The starting design is a 126-residue nanobody (VHH) modelled against a DUF2493 domain-containing protein from Bacillaceae. All structures and outcomes here come from computation, not from experiment.

Target sequence: MVRVIIAGSRTFKDYDLLERETIDFLKDYRPSQVEVVSGTAEGADLLGEEFAKKKGCKIKRFFPNWDNLGKTAGYIRNGEMARYADKCIVFWNCISRGSEQMINIATREGLDLKVVKY

Starting nanobody: QVQLQESGGGLVQAGGSLRLSCAASGNGFKIGTIGWYRQAPGKERELVASITDRGITIYADSVKGRFTISRDNAKNTVYLQMNSLKPEDTAVYYCAAVARRRRDDPGSPGARERYWGQGTQVTVSS

Predicted starting complex, target first:
Amino acid sequence: MVRVIIAGSRTFKDYDLLERETIDFLKDYRPSQVEVVSGTAEGADLLGEEFAKKKGCKIKRFFPNWDNLGKTAGYIRNGEMARYADKCIVFWNCISRGSEQMINIATREGLDLKVVKY
Amino acid sequence: QVQLQESGGGLVQAGGSLRLSCAASGNGFKIGTIGWYRQAPGKERELVASITDRGITIYADSVKGRFTISRDNAKNTVYLQMNSLKPEDTAVYYCAAVARRRRDDPGSPGARERYWGQGTQVTVSS
Repeated sequence: MVRVIIAGSRTFKDYDLLERETIDFLKDYRPSQVEVVSGTAEGADLLGEEFAKKKGCKIKRFFPNWDNLGKTAGYIRNGEMARYADKCIVFWNCISRGSEQMINIATREGLDLKVVKY
Repeated sequence: QVQLQESGGGLVQAGGSLRLSCAASGNGFKIGTIGWYRQAPGKERELVASITDRGITIYADSVKGRFTISRDNAKNTVYLQMNSLKPEDTAVYYCAAVARRRRDDPGSPGARERYWGQGTQVTVSS
């Protein structure tokens, strides 16, 4: 089972770009071998879940623990995802700090990382 | 196993430049991200810069605009060009790589493992 984070900006809405780039990124795998890892944010995260549903991939969701972790909940959740996953694809408008953080975490953790700038 | 060979450290005056090299080797491994970390006396090891096999780079805030990381994938070698050096850049610089053993079945990826070099001293004098 290969685990792929699909993440990016909360304003990202281009499903066709996500589908095309994600299919290419996962070209060595059948959908049954893929688990999409979602941070459950709006935009790219939810479009990544849509991709998983349409292709028949498994979905693993990581929710921020806002109640116990406050402002750092997103950062902690992203670190948990990076330790869990094998691959990461990020759709980034080059402005979003959350997406930049995910890129930095994935690079530091040594995931197979692809960044799609739009 | 993966082996890392650092070179290029030394003594330089403030404002000067050095270029570090890290050659990674390991038959049977796919070598992913390679990065540079540094440790000054009495401090914890900190990330300086990293680069993925796809060329994505990150830098510590303290070195942005002064240091440039680059990579030759054919040689599995990473370079750190260090310009405008300051005394606070004085540290032992360690190369680190994240790698996994190649497998015949791509649906069953090997575990990621981090490998460290021996370190190279960089000393920046006033």

Residues are numbered sequentially along each chain, not by an antibody scheme. The binder's T33, L47, T52 and I58 gather around a target helix bearing N104, T107 and R108, while its I56 lies on the target strand from L113 to V115. Two salt bridges join binder R54 to target D112 and binder R100 to target D86. The long CDR3 also reaches the target's N-terminus.

## Step 1: S108N

The CDR3 swap S108N leaves the score essentially level. Serine has no steady target contact, and asparagine only grazes target M1, so the starting design remains the parent, the best design so far.

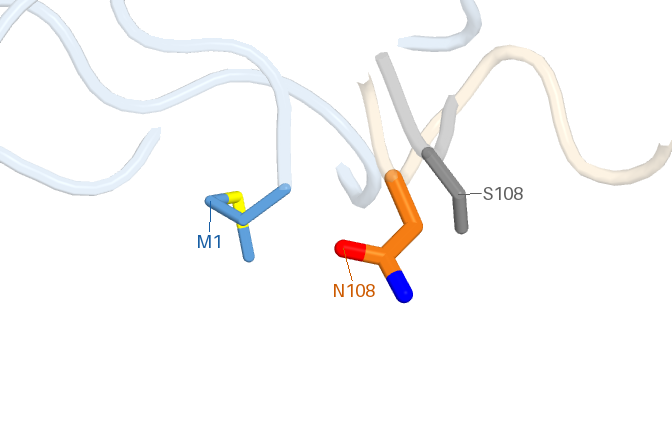
S108N beside target M1, with the old side chain gray, the new one orange and the target blue. Dashes in these pictures mark polar contacts in a single prediction; a bond that most other predictions lack is treated as absent in the text.

## Step 2: G32N

With G32N in CDR1, the predicted effect is positive. Glycine has no lasting contact, whereas asparagine rests on target G110 and hydrogen-bonds to its backbone. Binder T33 also gains a hydrogen bond to the backbone of target T107. The amide probably helps by engaging an available backbone group, and this design becomes the parent.

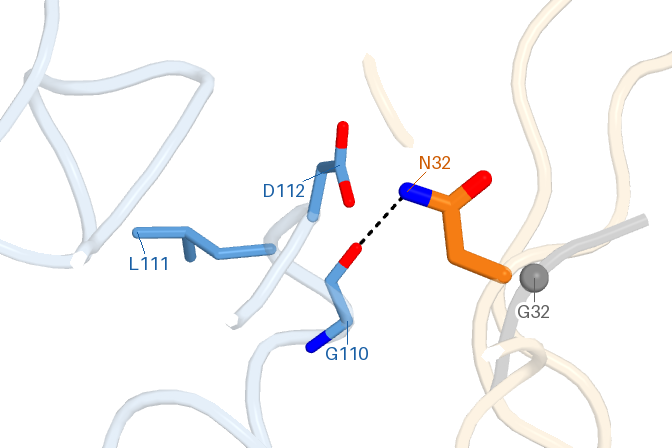
G32N near target G110, L111 and D112.

## Step 3: G107A and A111P

Making G107A and A111P in CDR3 gives a design superior by the score. Binder G107 has a backbone hydrogen bond with target M1; alanine keeps it, adds one to V2 and leans against Y29 and Q33. Binder I58 also picks up target R108. Position 111 has no steady contact before or after, though proline may stiffen the loop. Either swap could be responsible, and both are carried forward.

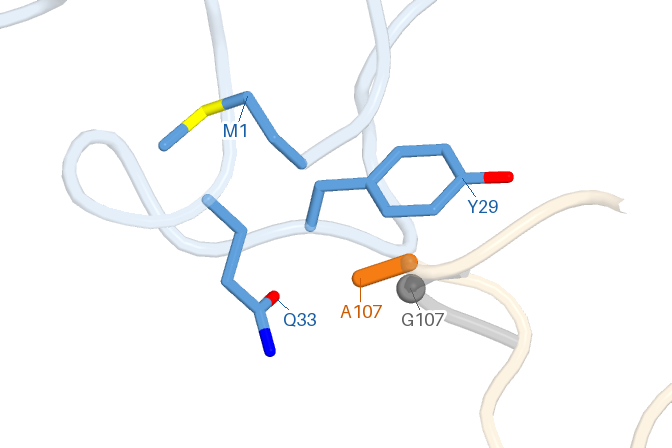
G107A with target M1, Y29 and Q33.

## Step 4: R54F and I58F

The CDR2 swaps R54F and I58F have a strongly negative predicted effect. In the parent, R54 touches target F25 and pairs with D112, while I58 covers target N104, T107 and R108. The variant cannot be placed reliably, so lost charge and excess bulk are only possible causes. Neither swap is kept.

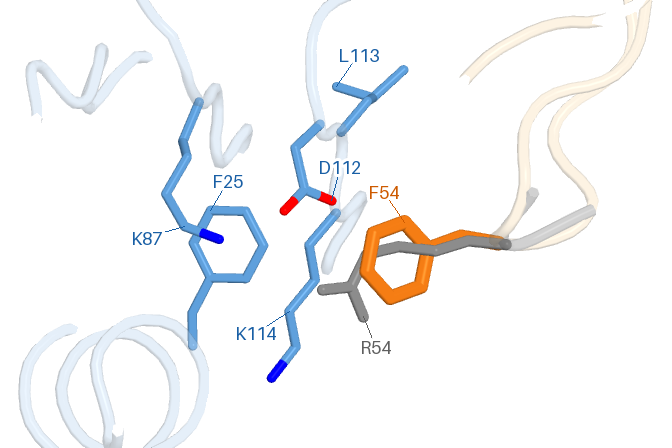
R54F among target F25, K87, D112 and K114.

## Step 5: V98R

V98R, in CDR3, is far inferior by the score and is dropped. Valine sits against target E109 and G110, and with arginine no trustworthy pose emerges. Despite the nearby glutamate, there may be too little room for a long, charged side chain.

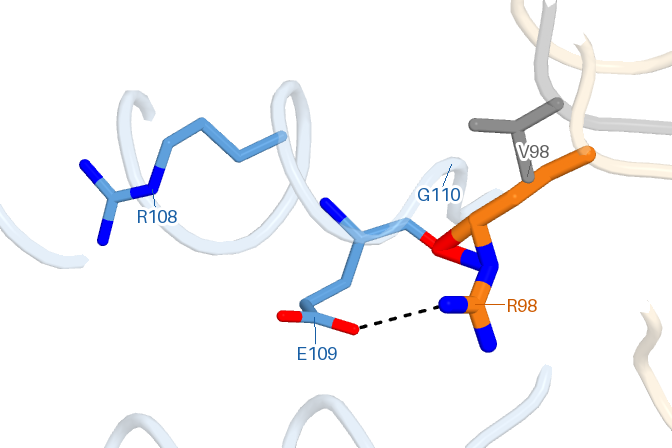
V98R next to target R108, E109 and G110.

## Step 6: I56G

The predicted effect of I56G in CDR2 is sharply negative. Isoleucine lies across target L113 and V115, while glycine holds no steady contact. This hydrophobic patch appears to need a nonpolar partner, and the parent stands.

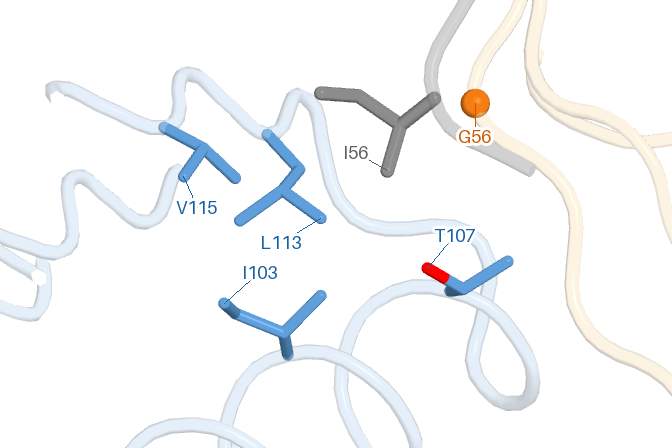
I56G facing target I103, T107, L113 and V115.

## Step 7: T33H and A107S

Pairing T33H in CDR1 with A107S in CDR3 proves much inferior by the score. Histidine touches target T107 but lacks threonine's hydrogen bond to its backbone. Serine keeps alanine's contacts except the bond to target V2. Binder N32, L47 and T52 also lose packing, suggesting that the larger ring displaces its neighbours, although neither swap is tested alone. Both are discarded.

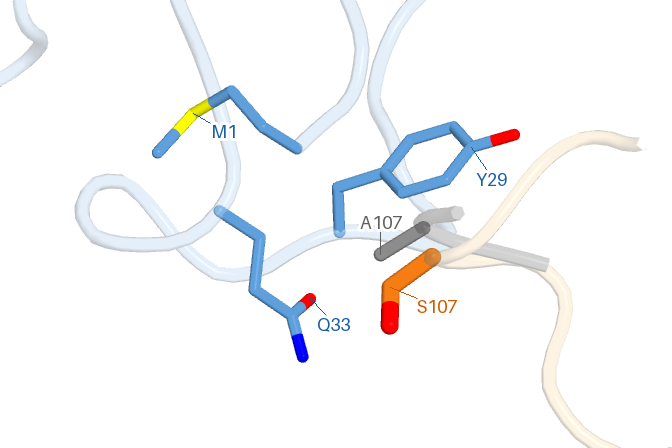
A107S with target M1, Y29 and Q33.

## Step 8: R112K

For R112K in CDR3, the predicted effect is neutral. Arginine hydrogen-bonds to the target backbone at A82, A85 and E109; lysine does so at A82, R83 and A85, and both lie along L111. Either flexible, positive donor seems to suit these carbonyls. The parent keeps arginine.

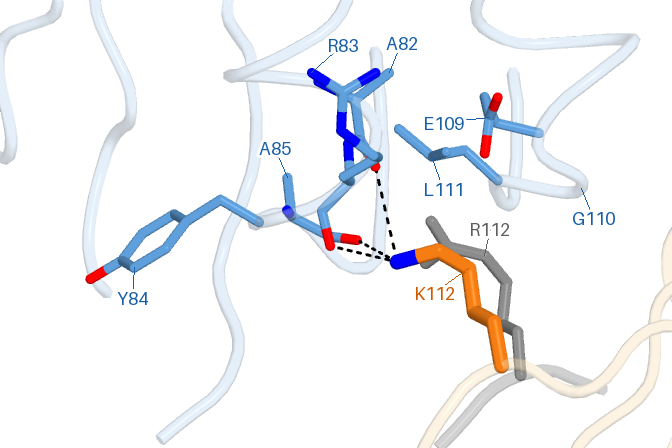
R112K among target A82, R83, A85, E109 and L111.

## Step 9: R54G and I56V

Together, R54G and I56V in CDR2 are inferior by the score. Glycine gives up target F25 and the salt bridge to D112, and valine retains target L113 but not V115. Removing a positive charge from beside target K87 apparently fails to offset these losses. The parent is unchanged.

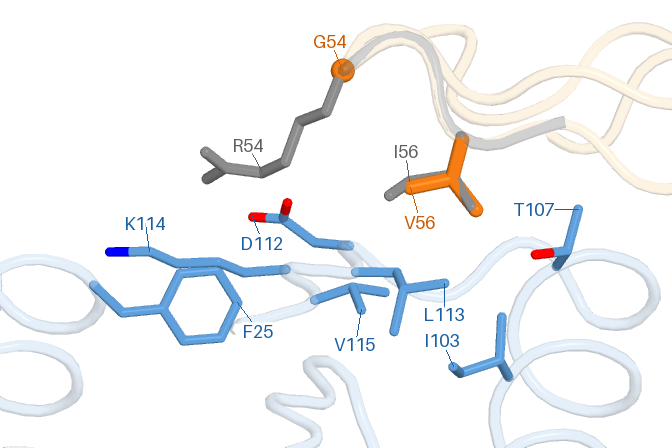
I56V and R54G with target F25, D112, L113 and V115.

## Step 10: T52S

T52S in CDR2 has a negative predicted effect. Threonine nestles against target T107, but serine makes no stable contact. The two differ by one methyl group, which probably supplies the packing, so threonine stays.

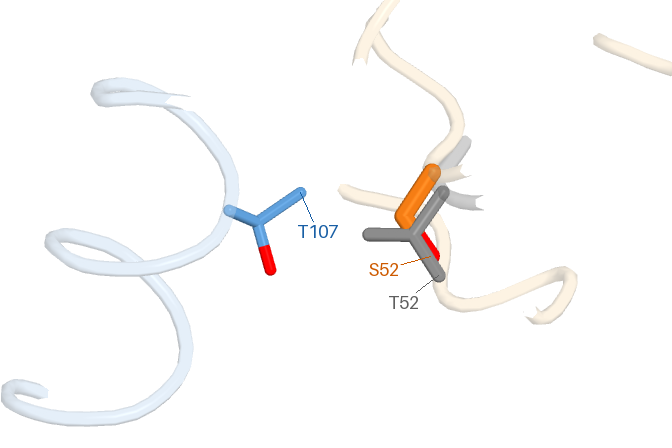
T52S opposite target T107.

## Step 11: T52Q and R112W

Combining T52Q in CDR2 with R112W in CDR3 is far inferior by the score, and neither is retained. There is no dependable pose to inspect. Glutamine may overfill threonine's place beside target T107, and tryptophan is unlikely to reproduce arginine's hydrogen bonds to the target backbone.

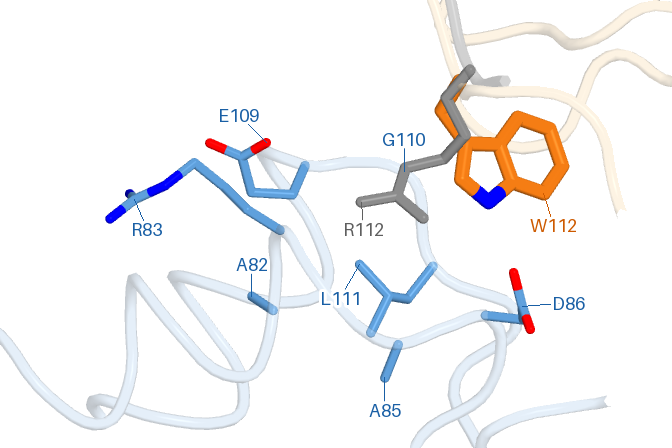
R112W laid onto the parent's pose, near target A82, A85, E109 and L111.

## Step 12: T52D and S108V

When T52D in CDR2 accompanies S108V in CDR3, the predicted effect is heavily negative. Aspartate loses target T107 and merely brushes L113, while valine loses serine's faint touch on target M1. A charge at a packing position is a plausible cause, though the pair cannot prove it. The parent carries on.

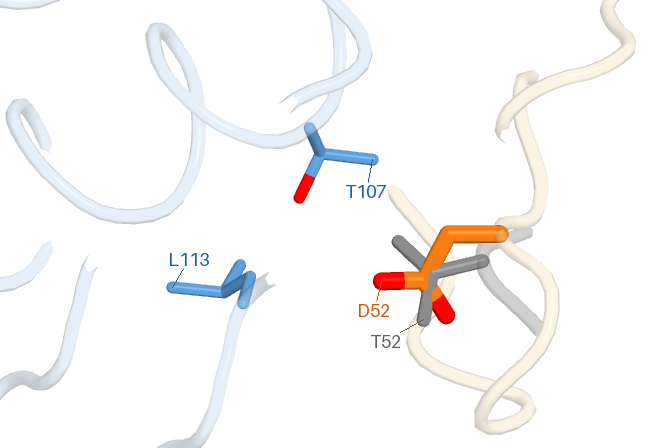
T52D with target T107 and L113.

## Step 13: I56V and V98A

The design carrying I56V in CDR2 and V98A in CDR3 is inferior by the score and is set aside. Binder V56 still reaches target L113 and V115, but A98 only skims target E109 and G110, where valine sat firmly. The contacts point toward position 98 without isolating it.

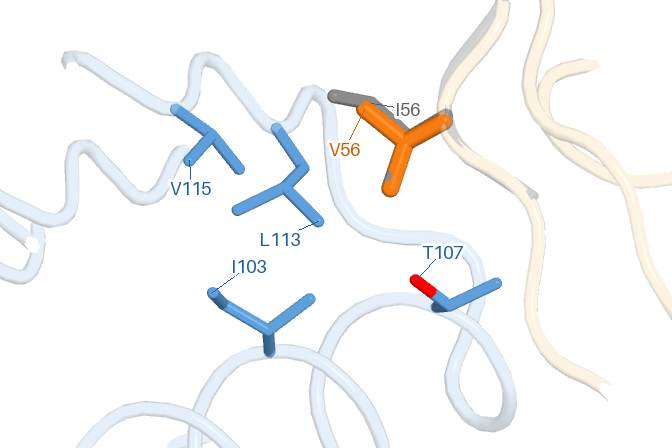
I56V near target I103, T107, L113 and V115.

## Step 14: R114K

R114K in CDR3 roughly ties with the parent by the score. Lysine loses arginine's hydrogen bond to the backbone of target R108, while binder T33 and I56 gain packing on target T107 and K114, respectively. The bond may be dispensable, or the gains may balance its loss. The swap is not adopted.

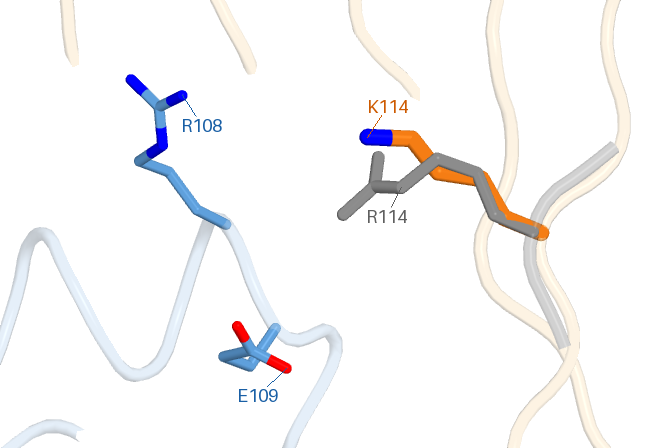
R114K beside target R108 and E109.

## Step 15: I58N

With I58N in CDR2, the predicted effect is negative. Isoleucine spans target N104, T107 and R108, whereas asparagine hardly reaches N104, and the binder's framework L47 loses target R108 too. A polar amide seems a poor cover for this helix face, so isoleucine remains.

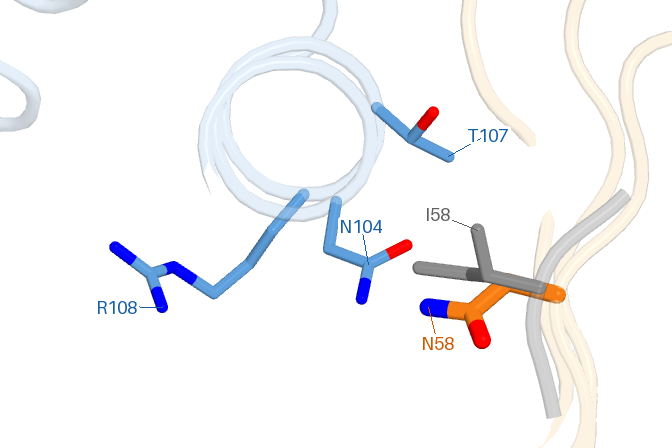
I58N against target N104, T107 and R108.

## Step 16: T52Y and R112Y

T52Y in CDR2 plus R112Y in CDR3 yields a design greatly inferior by the score. Its placement is too uncertain to assign contacts. Rigid rings may fit neither threonine's spot on target T107 nor the backbone groups that arginine reaches. The parent stays.

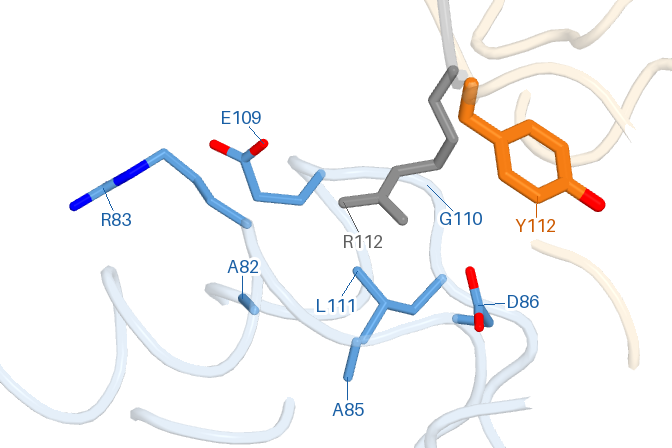
R112Y laid onto the parent's pose, near target A82, A85, E109 and L111.

## Step 17: R54L and R100K

The predicted effect of R54L in CDR2 with R100K in CDR3 is strongly negative. Leucine gives up target F25 and D112 for a glancing contact with L113. Lysine, though still positive, fails to hold target D86, and binder L47 loses target R108. Losing both salt bridges probably contributes, and neither swap is kept.

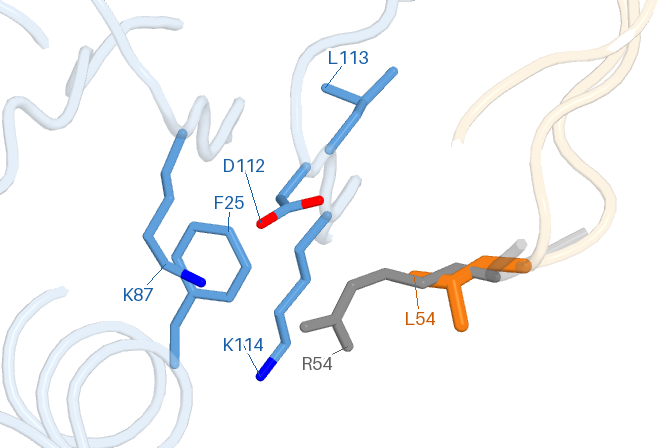
R54L among target F25, K87, D112 and L113.

## Step 18: N32R and I56V

N32R in CDR1 with I56V in CDR2 is superior by the score. Arginine loses asparagine's backbone hydrogen bond but stays on target G110 and forms a salt bridge with D112, an acid that also lies close to binder D53. Valine keeps target L113 and V115, and binder T33 gains packing on target T107. The added positive charge is the likelier source of the gain, but neither swap is isolated. Both are kept.

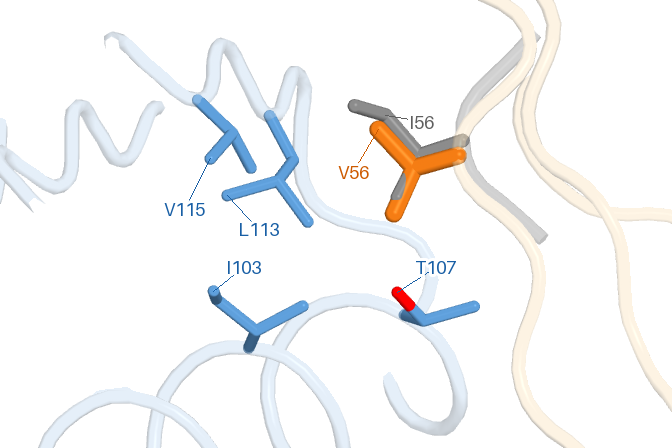
I56V alongside target I103, T107, L113 and V115.

## The resulting design

The best design carries G32R (by way of asparagine), I56V, G107A and A111P. It is far superior to the start by the score, and its interface is predicted with confidence.

Final nanobody: QVQLQESGGGLVQAGGSLRLSCAASGNGFKIRTIGWYRQAPGKERELVASITDRGVTIYADSVKGRFTISRDNAKNTVYLQMNSLKPEDTAVYYCAAVARRRRDDPASPGPRERYWGQGTQVTVSS

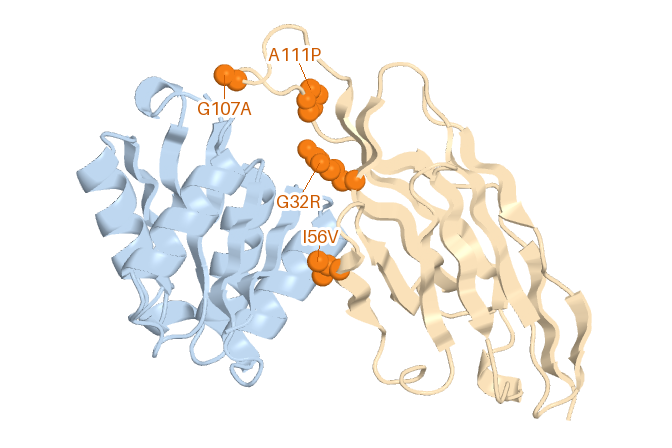
The whole final complex, with the target pale blue, the binder pale orange and side chains that differ from the start as orange spheres.

## What this target wants

The predictions favor arginines facing the target's acids: binder positions 32 and 54 at target D112, and position 100 at target D86. Binder position 112 suits a long, positive donor to backbone carbonyls, either arginine or lysine, and position 114 also tolerates both.

For packing, they favor compact, branched binder residues: threonine at 33 and 52 and isoleucine at 58 on the target helix, valine or isoleucine at 56 on the strand, and valine at 98 beside target G110. In CDR3, alanine at 107 and proline at 111 are favored as a pair.

Predicted binding suffers when these packing contacts are trimmed away, and in designs that put bulky or charged residues in their place or give up the salt bridges. The evidence is firmest at binder positions 52, 56, 58 and 98, where single swaps show the cost.